# Nanobody variants against phosphoribosylaminoimidazole synthetase

The target is phosphoribosylaminoimidazole synthetase from Bacillota.

Target sequence: MRVKCIAINGQGLNKFTLNNLGDAVKSEYPLKKNVVYTIYGQHIYKNVLSYLIIGTYESLPSWYPAELFEVVDYQVYLEWYYSYEPSSVISALWGYKEMVLTENHHDDLIERTDEAIEVFLKRKKEIDEFIEYT

Starting nanobody, numbered sequentially along the chain: QVQLVESGGGLVQPGGSLRLSCAASGRDFSKRSINWVRQPPGKGLEWVSGIDRKAGYPTYADSVEGRFTIIRDNDKKMVYLQMTSLKTEDTAVYYCAKGVPYDYYNRLIYEGQGTQVTVSS

Predicted starting complex, target first:
Amino acid sequence: MRVKCIAINGQGLNKFTLNNLGDAVKSEYPLKKNVVYTIYGQHIYKNVLSYLIIGTYESLPSWYPAELFEVVDYQVYLEWYYSYEPSSVISALWGYKEMVLTENHHDDLIERTDEAIEVFLKRKKEIDEFIEYT
Amino acid sequence: QVQLVESGGGLVQPGGSLRLSCAASGRDFSKRSINWVRQPPGKGLEWVSGIDRKAGYPTYADSVEGRFTIIRDNDKKMVYLQMTSLKTEDTAVYYCAKGVPYDYYNRLIYEGQGTQVTVSS
């Protein structure tokens, strides 16, 4: 699944998203308008859908509100997993196996642990190759 | 997963001191960077202070540096925010968060109710 960036700051976010995430106004995200990005996962955090994306000025992925983007390629990677945990602040999670099934991988990737980076880069390569053939 | 609960807020006068506590439960506390964030009345979240998972480097927002001290106790699974020389602009709900304080909100995860700090004459 690929998305086009339509906004690069918090001024483009609705009031629900700003209230729930606390990012009222950011001067700039490390994204470029009209650039197409691959999503490597999705989560719902505090009732806000976000995409796991490597921004233009990044070498590793971050979570960005889905409202910054427009979907331009609707096909998801075939080997994605899904979890739903309504009592968690991360109530839903979609992505590669370790994102969903490995207890600490989501948080370890935020921390940039060596093991989490290695897993992510392996799964990124698989997803990028899938998109290349479609 | 680490669960975090804030406490120690209250009403203080300008120039006063207060110590906030963040109690952790669950596994892997020693593997998580811990942060204090605050939400002033009618405003968005503001990062205040962080202490990295490698037991070393406290970091502070410019507005609190020299007044606030973050302290980590891995044996007790606690993080503290020692606040001194409090100002009225320090009035906020304070949250304890796991993650890393980049420019992106999605790198800090918090789920507690927060603790209210009110600095008023």

Every structure and every effect on binding described here comes from computation, with nothing measured by experiment.

## Around target Glu111 and Ile110

The first variant pairs the binder swaps R53K and R107D, and it ranks far worse than the start. Binder Arg53 rests against target Glu111 and forms a salt bridge with it, while binder Arg107 only grazes target Ile110. Lysine keeps the charge at 53 and aspartate reverses it at 107, but the variant cannot be placed reliably, so the cause is unresolved. The start remains the working design.

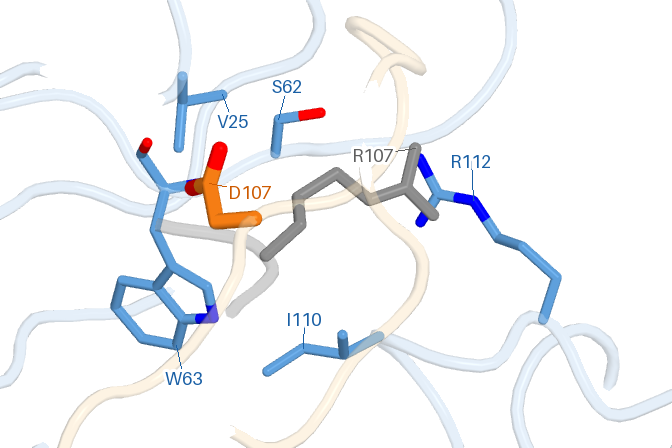
R107D near target Ser62, Trp63 and Ile110, with the old side chain in gray, the new one in orange and target residues in blue. These views use one predicted model apiece and draw its polar contacts as dashes; the text follows the consensus of the predictions, so the two can differ.

S33G with R53G also ranks far worse. Binder Ser33 hydrogen-bonds to target Glu111 through both backbone and side chain, alongside the salt bridge from binder Arg53. Glycines remove the hydroxyl and the charge together, which probably leaves this glutamate short of partners, and no dependable complex emerges.

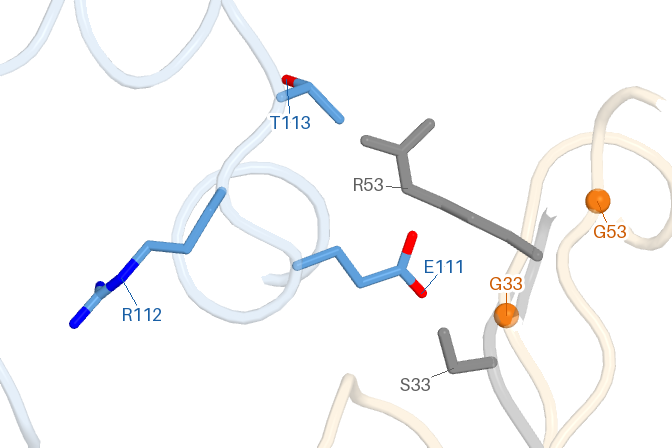
S33G and R53G beside target Glu111, Arg112 and Thr113.

Combining S33N and I109V gives a far worse rank. Binder Ile109 lies against target Tyr45 and Ile110, and valine may cover them less well, while asparagine may not reproduce the hydrogen bonding of binder Ser33. Both are inferences, since the new contacts are uncertain.

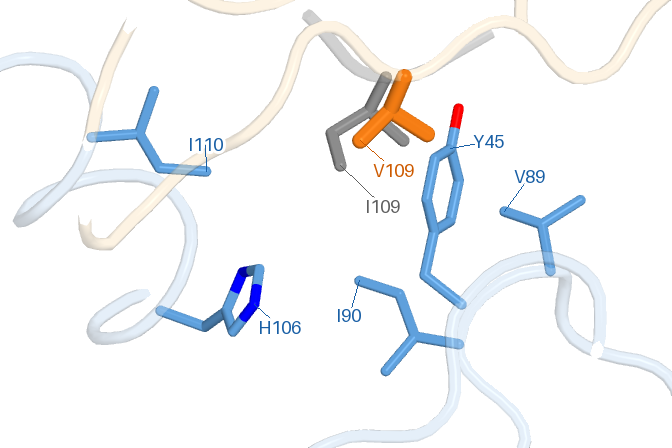
I109V, laid onto the working design's pose, near target Tyr45, Ile90 and Ile110.

## The CDR3 loop and target Tyr45

The variant carrying N106P and I109D ranks far worse and has no clear binding position. In the binder's CDR3 loop, Asn106 only brushes target Ser62 and Ile110, though proline could restrict the loop's shape. Aspartate at 109 would bring a charge against target Tyr45 and Ile110, where shedding its water is likely to be costly.

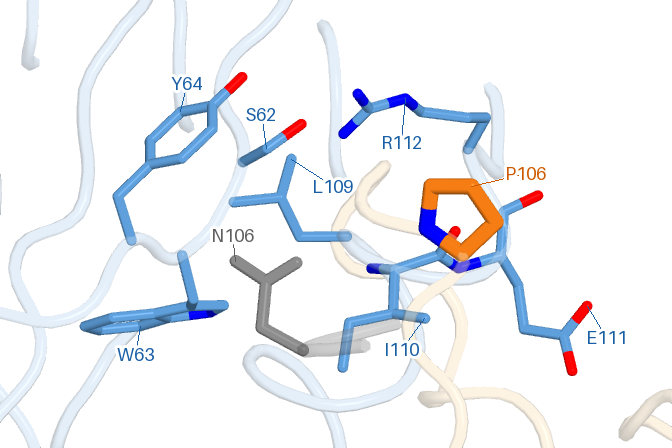
N106P, overlaid on the working design's pose, with target Ser62, Trp63 and Ile110.

G99D and Y105N together rank far worse. Binder Gly99 sits at the edge of contact with target Ile110 and Glu111, so an aspartate would add bulk and a negative charge near an acidic residue. Binder Tyr105 leans on target Asp23 with a ring that asparagine lacks. Either swap could matter, and the modelled complex is too doubtful to separate them.

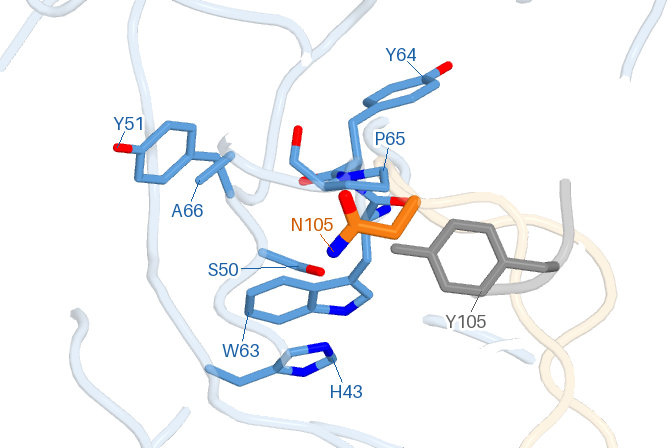
Y105N, overlaid on the working design's pose, near target His43, Trp63 and Tyr64.

With Y104W accompanying I109D, the rank is again far worse. Binder Tyr104 contacts target Pro30 and Glu58, and the model is too uncertain to show whether tryptophan could do so. Binder Asp109 is common to this variant and the one with N106P, which makes it a suspect without isolating it.

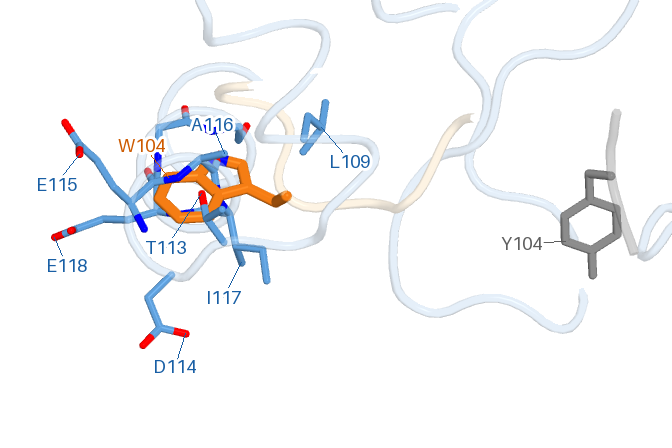
Y104W, placed on the working design's pose, with target Leu109, Thr113 and Phe120.

S33T plus I109Y ranks better, and this variant becomes the working design. Binder Thr33 preserves the hydrogen bonds to target Glu111, keeping a hydroxyl while adding a methyl group. Binder Tyr109 retains the isoleucine's contacts with target Tyr45 and Ile110 and also reaches target His43, Ile90 and His106. Elsewhere, binder Tyr104 loses its contact with target Pro30.

The larger ring plausibly fills more of the space between the target's strand, which carries His43 and Tyr45, and its helix, which carries His106 and Ile110. Because the swaps arrive together, neither can be given the credit alone.

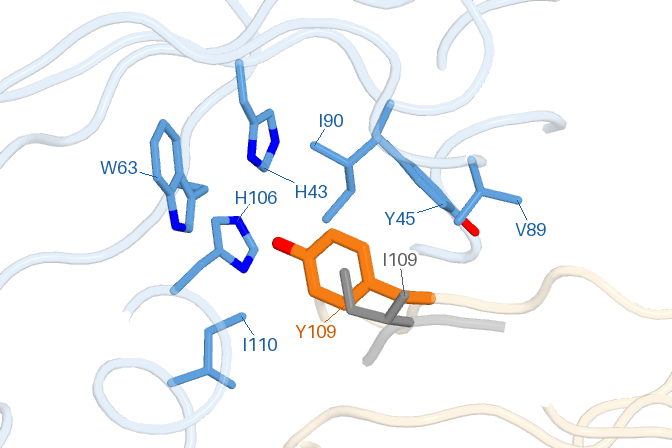
I109Y among target His43, Tyr45, Ile90, His106 and Ile110.

Y109L with Y110R ranks far worse than this new working design and yields no trustworthy placement. Leucine is hydrophobic but lacks the reach and flat face of binder Tyr109. Its neighbour, binder Tyr110, makes backbone hydrogen bonds to target Tyr45 and Lys46 and rests against that lysine. Arginine could in principle keep the backbone bonds, but it would set one positive charge beside another.

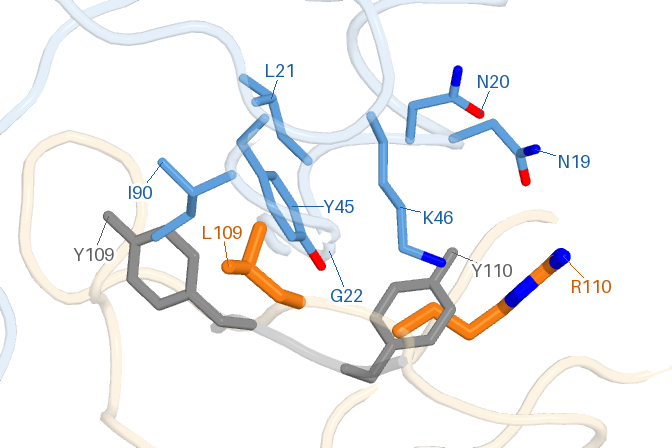
Y109L and Y110R, superimposed on the working design's pose, near target Tyr45, Lys46 and Ile90.

## The acidic helix at target Asp107 and Asp108

Swapping in R32S and V100A leaves the design ranked far worse. Binder Arg32 forms salt bridges with target Asp107 and Asp108, and binder Val100 sits against target Ile110 and Glu111 further along the helix. Serine has no charge and alanine has less nonpolar surface, so both grips on the helix probably weaken, although the variant's own contacts cannot be read reliably.

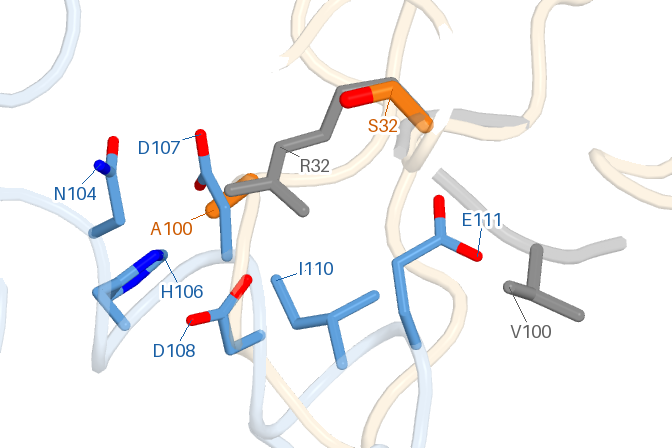
R32S and V100A, laid onto the working design's pose, with target Asp107, Asp108, Ile110 and Glu111.

The pair K98Y and Y105K ranks far worse too. Binder Lys98 forms another salt bridge to target Asp107, which tyrosine cannot replace. Binder Tyr105 now lies against target Tyr29 and Tyr64, an aromatic setting that may suit a ring better than a flexible, charged chain. The variant has no settled position on the target, and the loss cannot be divided between the swaps.

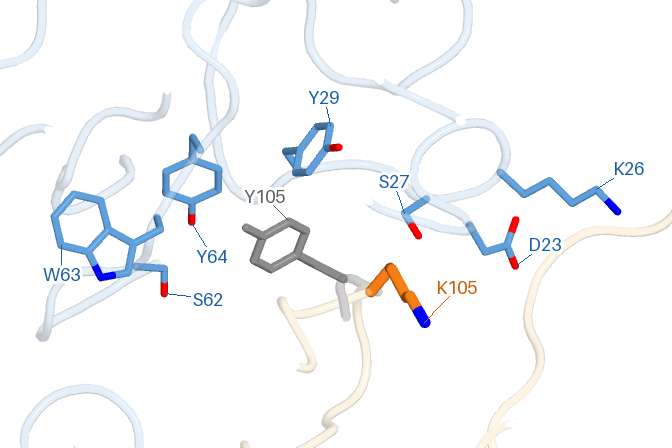
Y105K near target Asp23, Tyr29 and Tyr64.

## CDR3 beside target Trp63 and Ile110

On its own, L108F ranks better and is carried into the working design. Binder residue 108 makes a backbone hydrogen bond to target Tyr45 as either leucine or phenylalanine, so its direct contacts do not explain the gain. The differences lie nearby: binder Tyr104 regains target Pro30, binder Arg107 settles against target Trp63, and binder Tyr109 loses target His106. Phenylalanine may act indirectly, by changing how the loop sits.

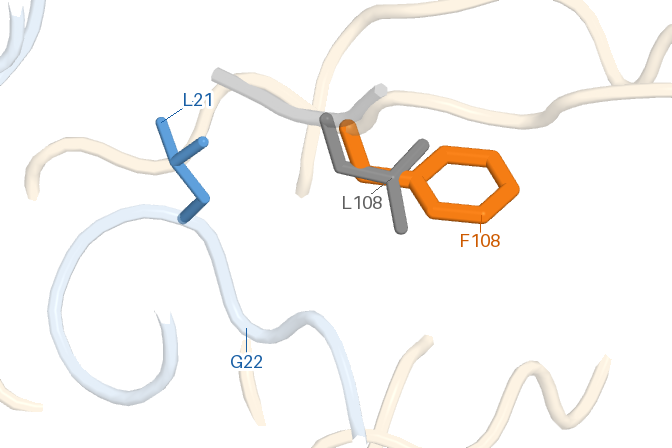
L108F beside target Leu21 and Gly22.

Y102T ranks about the same, so the working design keeps its tyrosine. Binder Tyr102 hydrogen-bonds to the backbone of target Ile110 and touches target Arg112, whereas threonine makes no consistent contact with the target. These interactions apparently add little on balance, perhaps because water can satisfy the same groups. A hydrogen bond in a model is not always one the interface depends on.

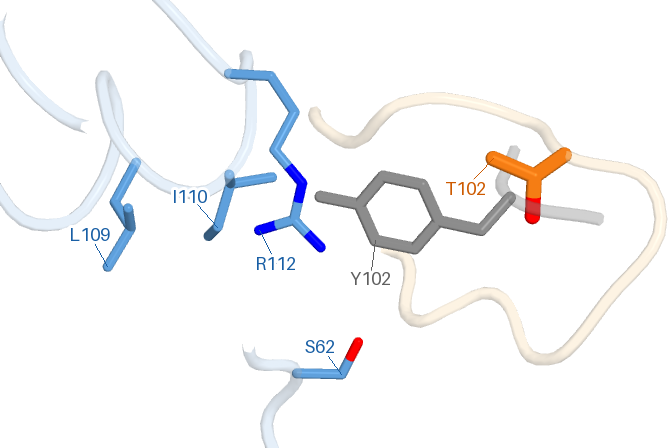
Y102T near target Ser62, Ile110 and Arg112.

When Y102L is combined with Y109V, the variant ranks far worse and cannot be positioned with confidence. Binder Tyr109 spans target His43, Tyr45, Ile90 and Ile110, a surface that valine is probably too small to cover. Since position 102 tolerates threonine, the swap at 109 is the likelier cause, though leucine at 102 is not tested alone.

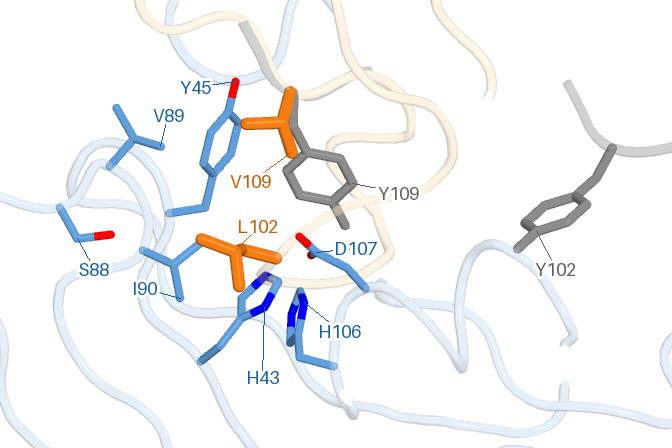
Y109V and Y102L, overlaid on the working design's pose, with target His43, Tyr45, Ile90 and His106.

R53Y with R107Y ranks better, and both swaps join the working design. Binder Tyr53 rests against target Glu111 in place of the arginine's salt bridge. Binder Arg107 contacts target Leu21 and Trp63 and hydrogen-bonds to target His43, Ser50 and the Trp63 backbone. Tyrosine keeps only the bond to Ser50, but it lies against target Leu21, His43, Ser50, Trp63 and Pro65, a largely ringed and nonpolar pocket that seems suited to an aromatic side chain with a polar tip.

Other contacts shift as well. Binder Lys98 gains close contact with target Asp107, binder Val100 with target Ile110, and binder Tyr109 adds a hydrogen bond to target His43, while binder Tyr104 leaves target Pro30. The separate contribution of each swap is unknown.

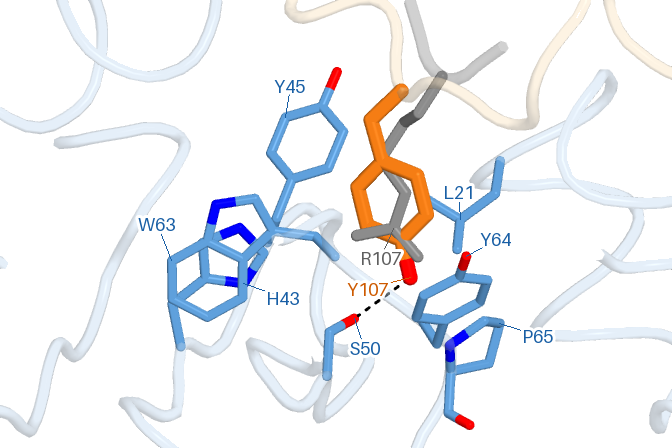
R107Y among target Leu21, His43, Ser50, Trp63 and Pro65.

## CDR1 and CDR2 along the helix

R32S alone ranks far worse, and no reliable complex is modelled. Binder Arg32 lies against target Asp107 and pairs its charge with target Asp107 and Asp108, while serine is short and neutral. This single swap shows that the design depends on the arginine, most likely through those salt bridges. It also suggests that R32S could account for the earlier result with V100A.

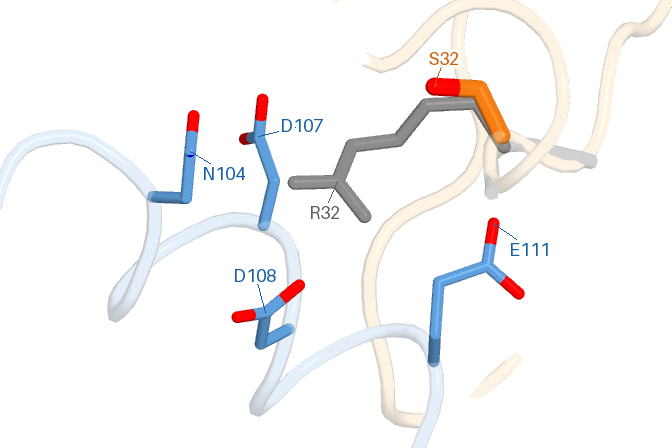
R32S, placed on the working design's pose, near target Asn104, Asp107 and Asp108.

For T33N with Y110D, the rank is far worse and the binding position uncertain. Asparagine replaces the compact hydroxyl that binder Thr33 offers target Glu111 with a longer amide. Aspartate at binder position 110 might seem a match for target Lys46, but it removes the ring that lies against that lysine. Any charge attraction is evidently too little to offset the combined changes.

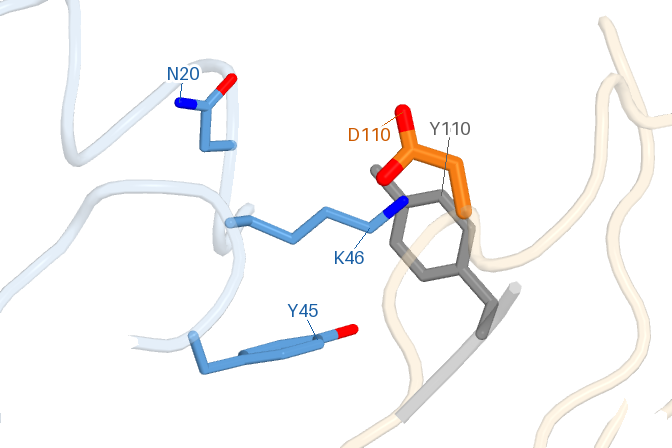
Y110D, superimposed on the working design's pose, beside target Asn20, Tyr45 and Lys46.

The single swap Y53I ranks worse. Binder Tyr53 sits against target Glu111, whereas isoleucine hardly reaches it. A broad ring probably covers the glutamate's side chain better than a shorter, branched one, so hydrophobicity alone does not appear sufficient here.

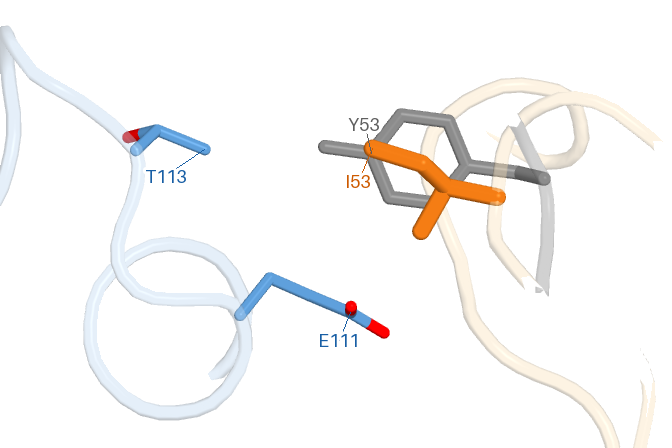
Y53I next to target Glu111 and Thr113.

## The strand at target His43 and Tyr45

F108Y together with Y109R ranks far worse, with no dependable placement. The hydrogen bond from binder Phe108 to target Tyr45 uses the backbone and should be available to tyrosine too. Binder Tyr109, however, hydrogen-bonds to target His43 and nestles among target Tyr45, Ile90, His106 and Ile110. Burying an arginine's charge there is the more plausible problem, though the pair does not isolate it.

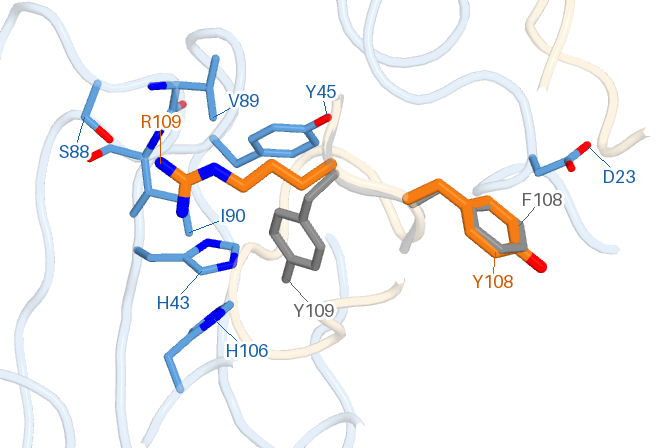
Y109R and F108Y, laid onto the working design's pose, near target His43, Tyr45, Ile90 and His106.

## The whole interface

The best design overall carries S33T, R53Y, R107Y, L108F and I109Y. It ranks far better than the start, and its interface is predicted with confidence.

Final sequence: QVQLVESGGGLVQPGGSLRLSCAASGRDFSKRTINWVRQPPGKGLEWVSGIDYKAGYPTYADSVEGRFTIIRDNDKKMVYLQMTSLKTEDTAVYYCAKGVPYDYYNYFYYEGQGTQVTVSS

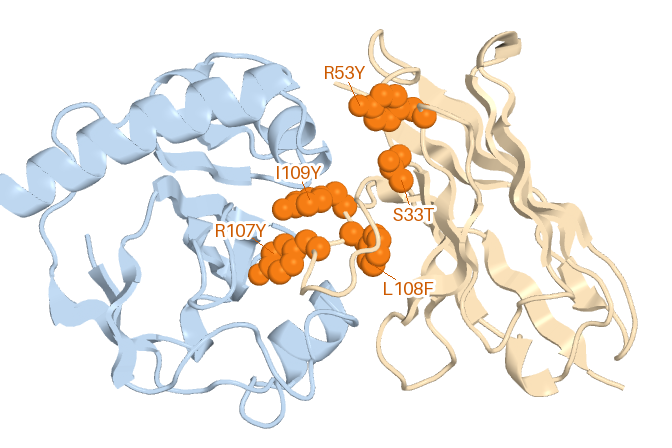
The final complex, with the target in pale blue, the binder in pale orange and the side chains that differ from the start as orange spheres.

Along the target's acidic helix, the predictions favor positive side chains facing Asp107 and Asp108. Binder Arg32 has the clearest support, while the evidence for binder Lys98 comes from a paired swap. At target Glu111 they favor a small hydroxyl-bearing residue at binder position 33 and tyrosine over isoleucine at 53, with binder Val100 alongside. An acidic residue need not always have a salt bridge.

Around target His43, Tyr45 and Trp63, the predictions favor an aromatic stretch of CDR3. Binder Tyr107 and Tyr109 combine broad contact with hydrogen bonding, binder Phe108 and Tyr110 hold the target through their backbones, and binder Tyr105 covers the patch at target Tyr29 and Tyr64. Binder position 102 appears more forgiving.

The predictions argue against losing binder Arg32 and, with the caution due to paired swaps, against small or charged residues at 109, charges at 110, and glycine or asparagine at 33. They favor a binder that meets the helix with positive charge and hydroxyl groups and fills the neighbouring strand surface with aromatic rings.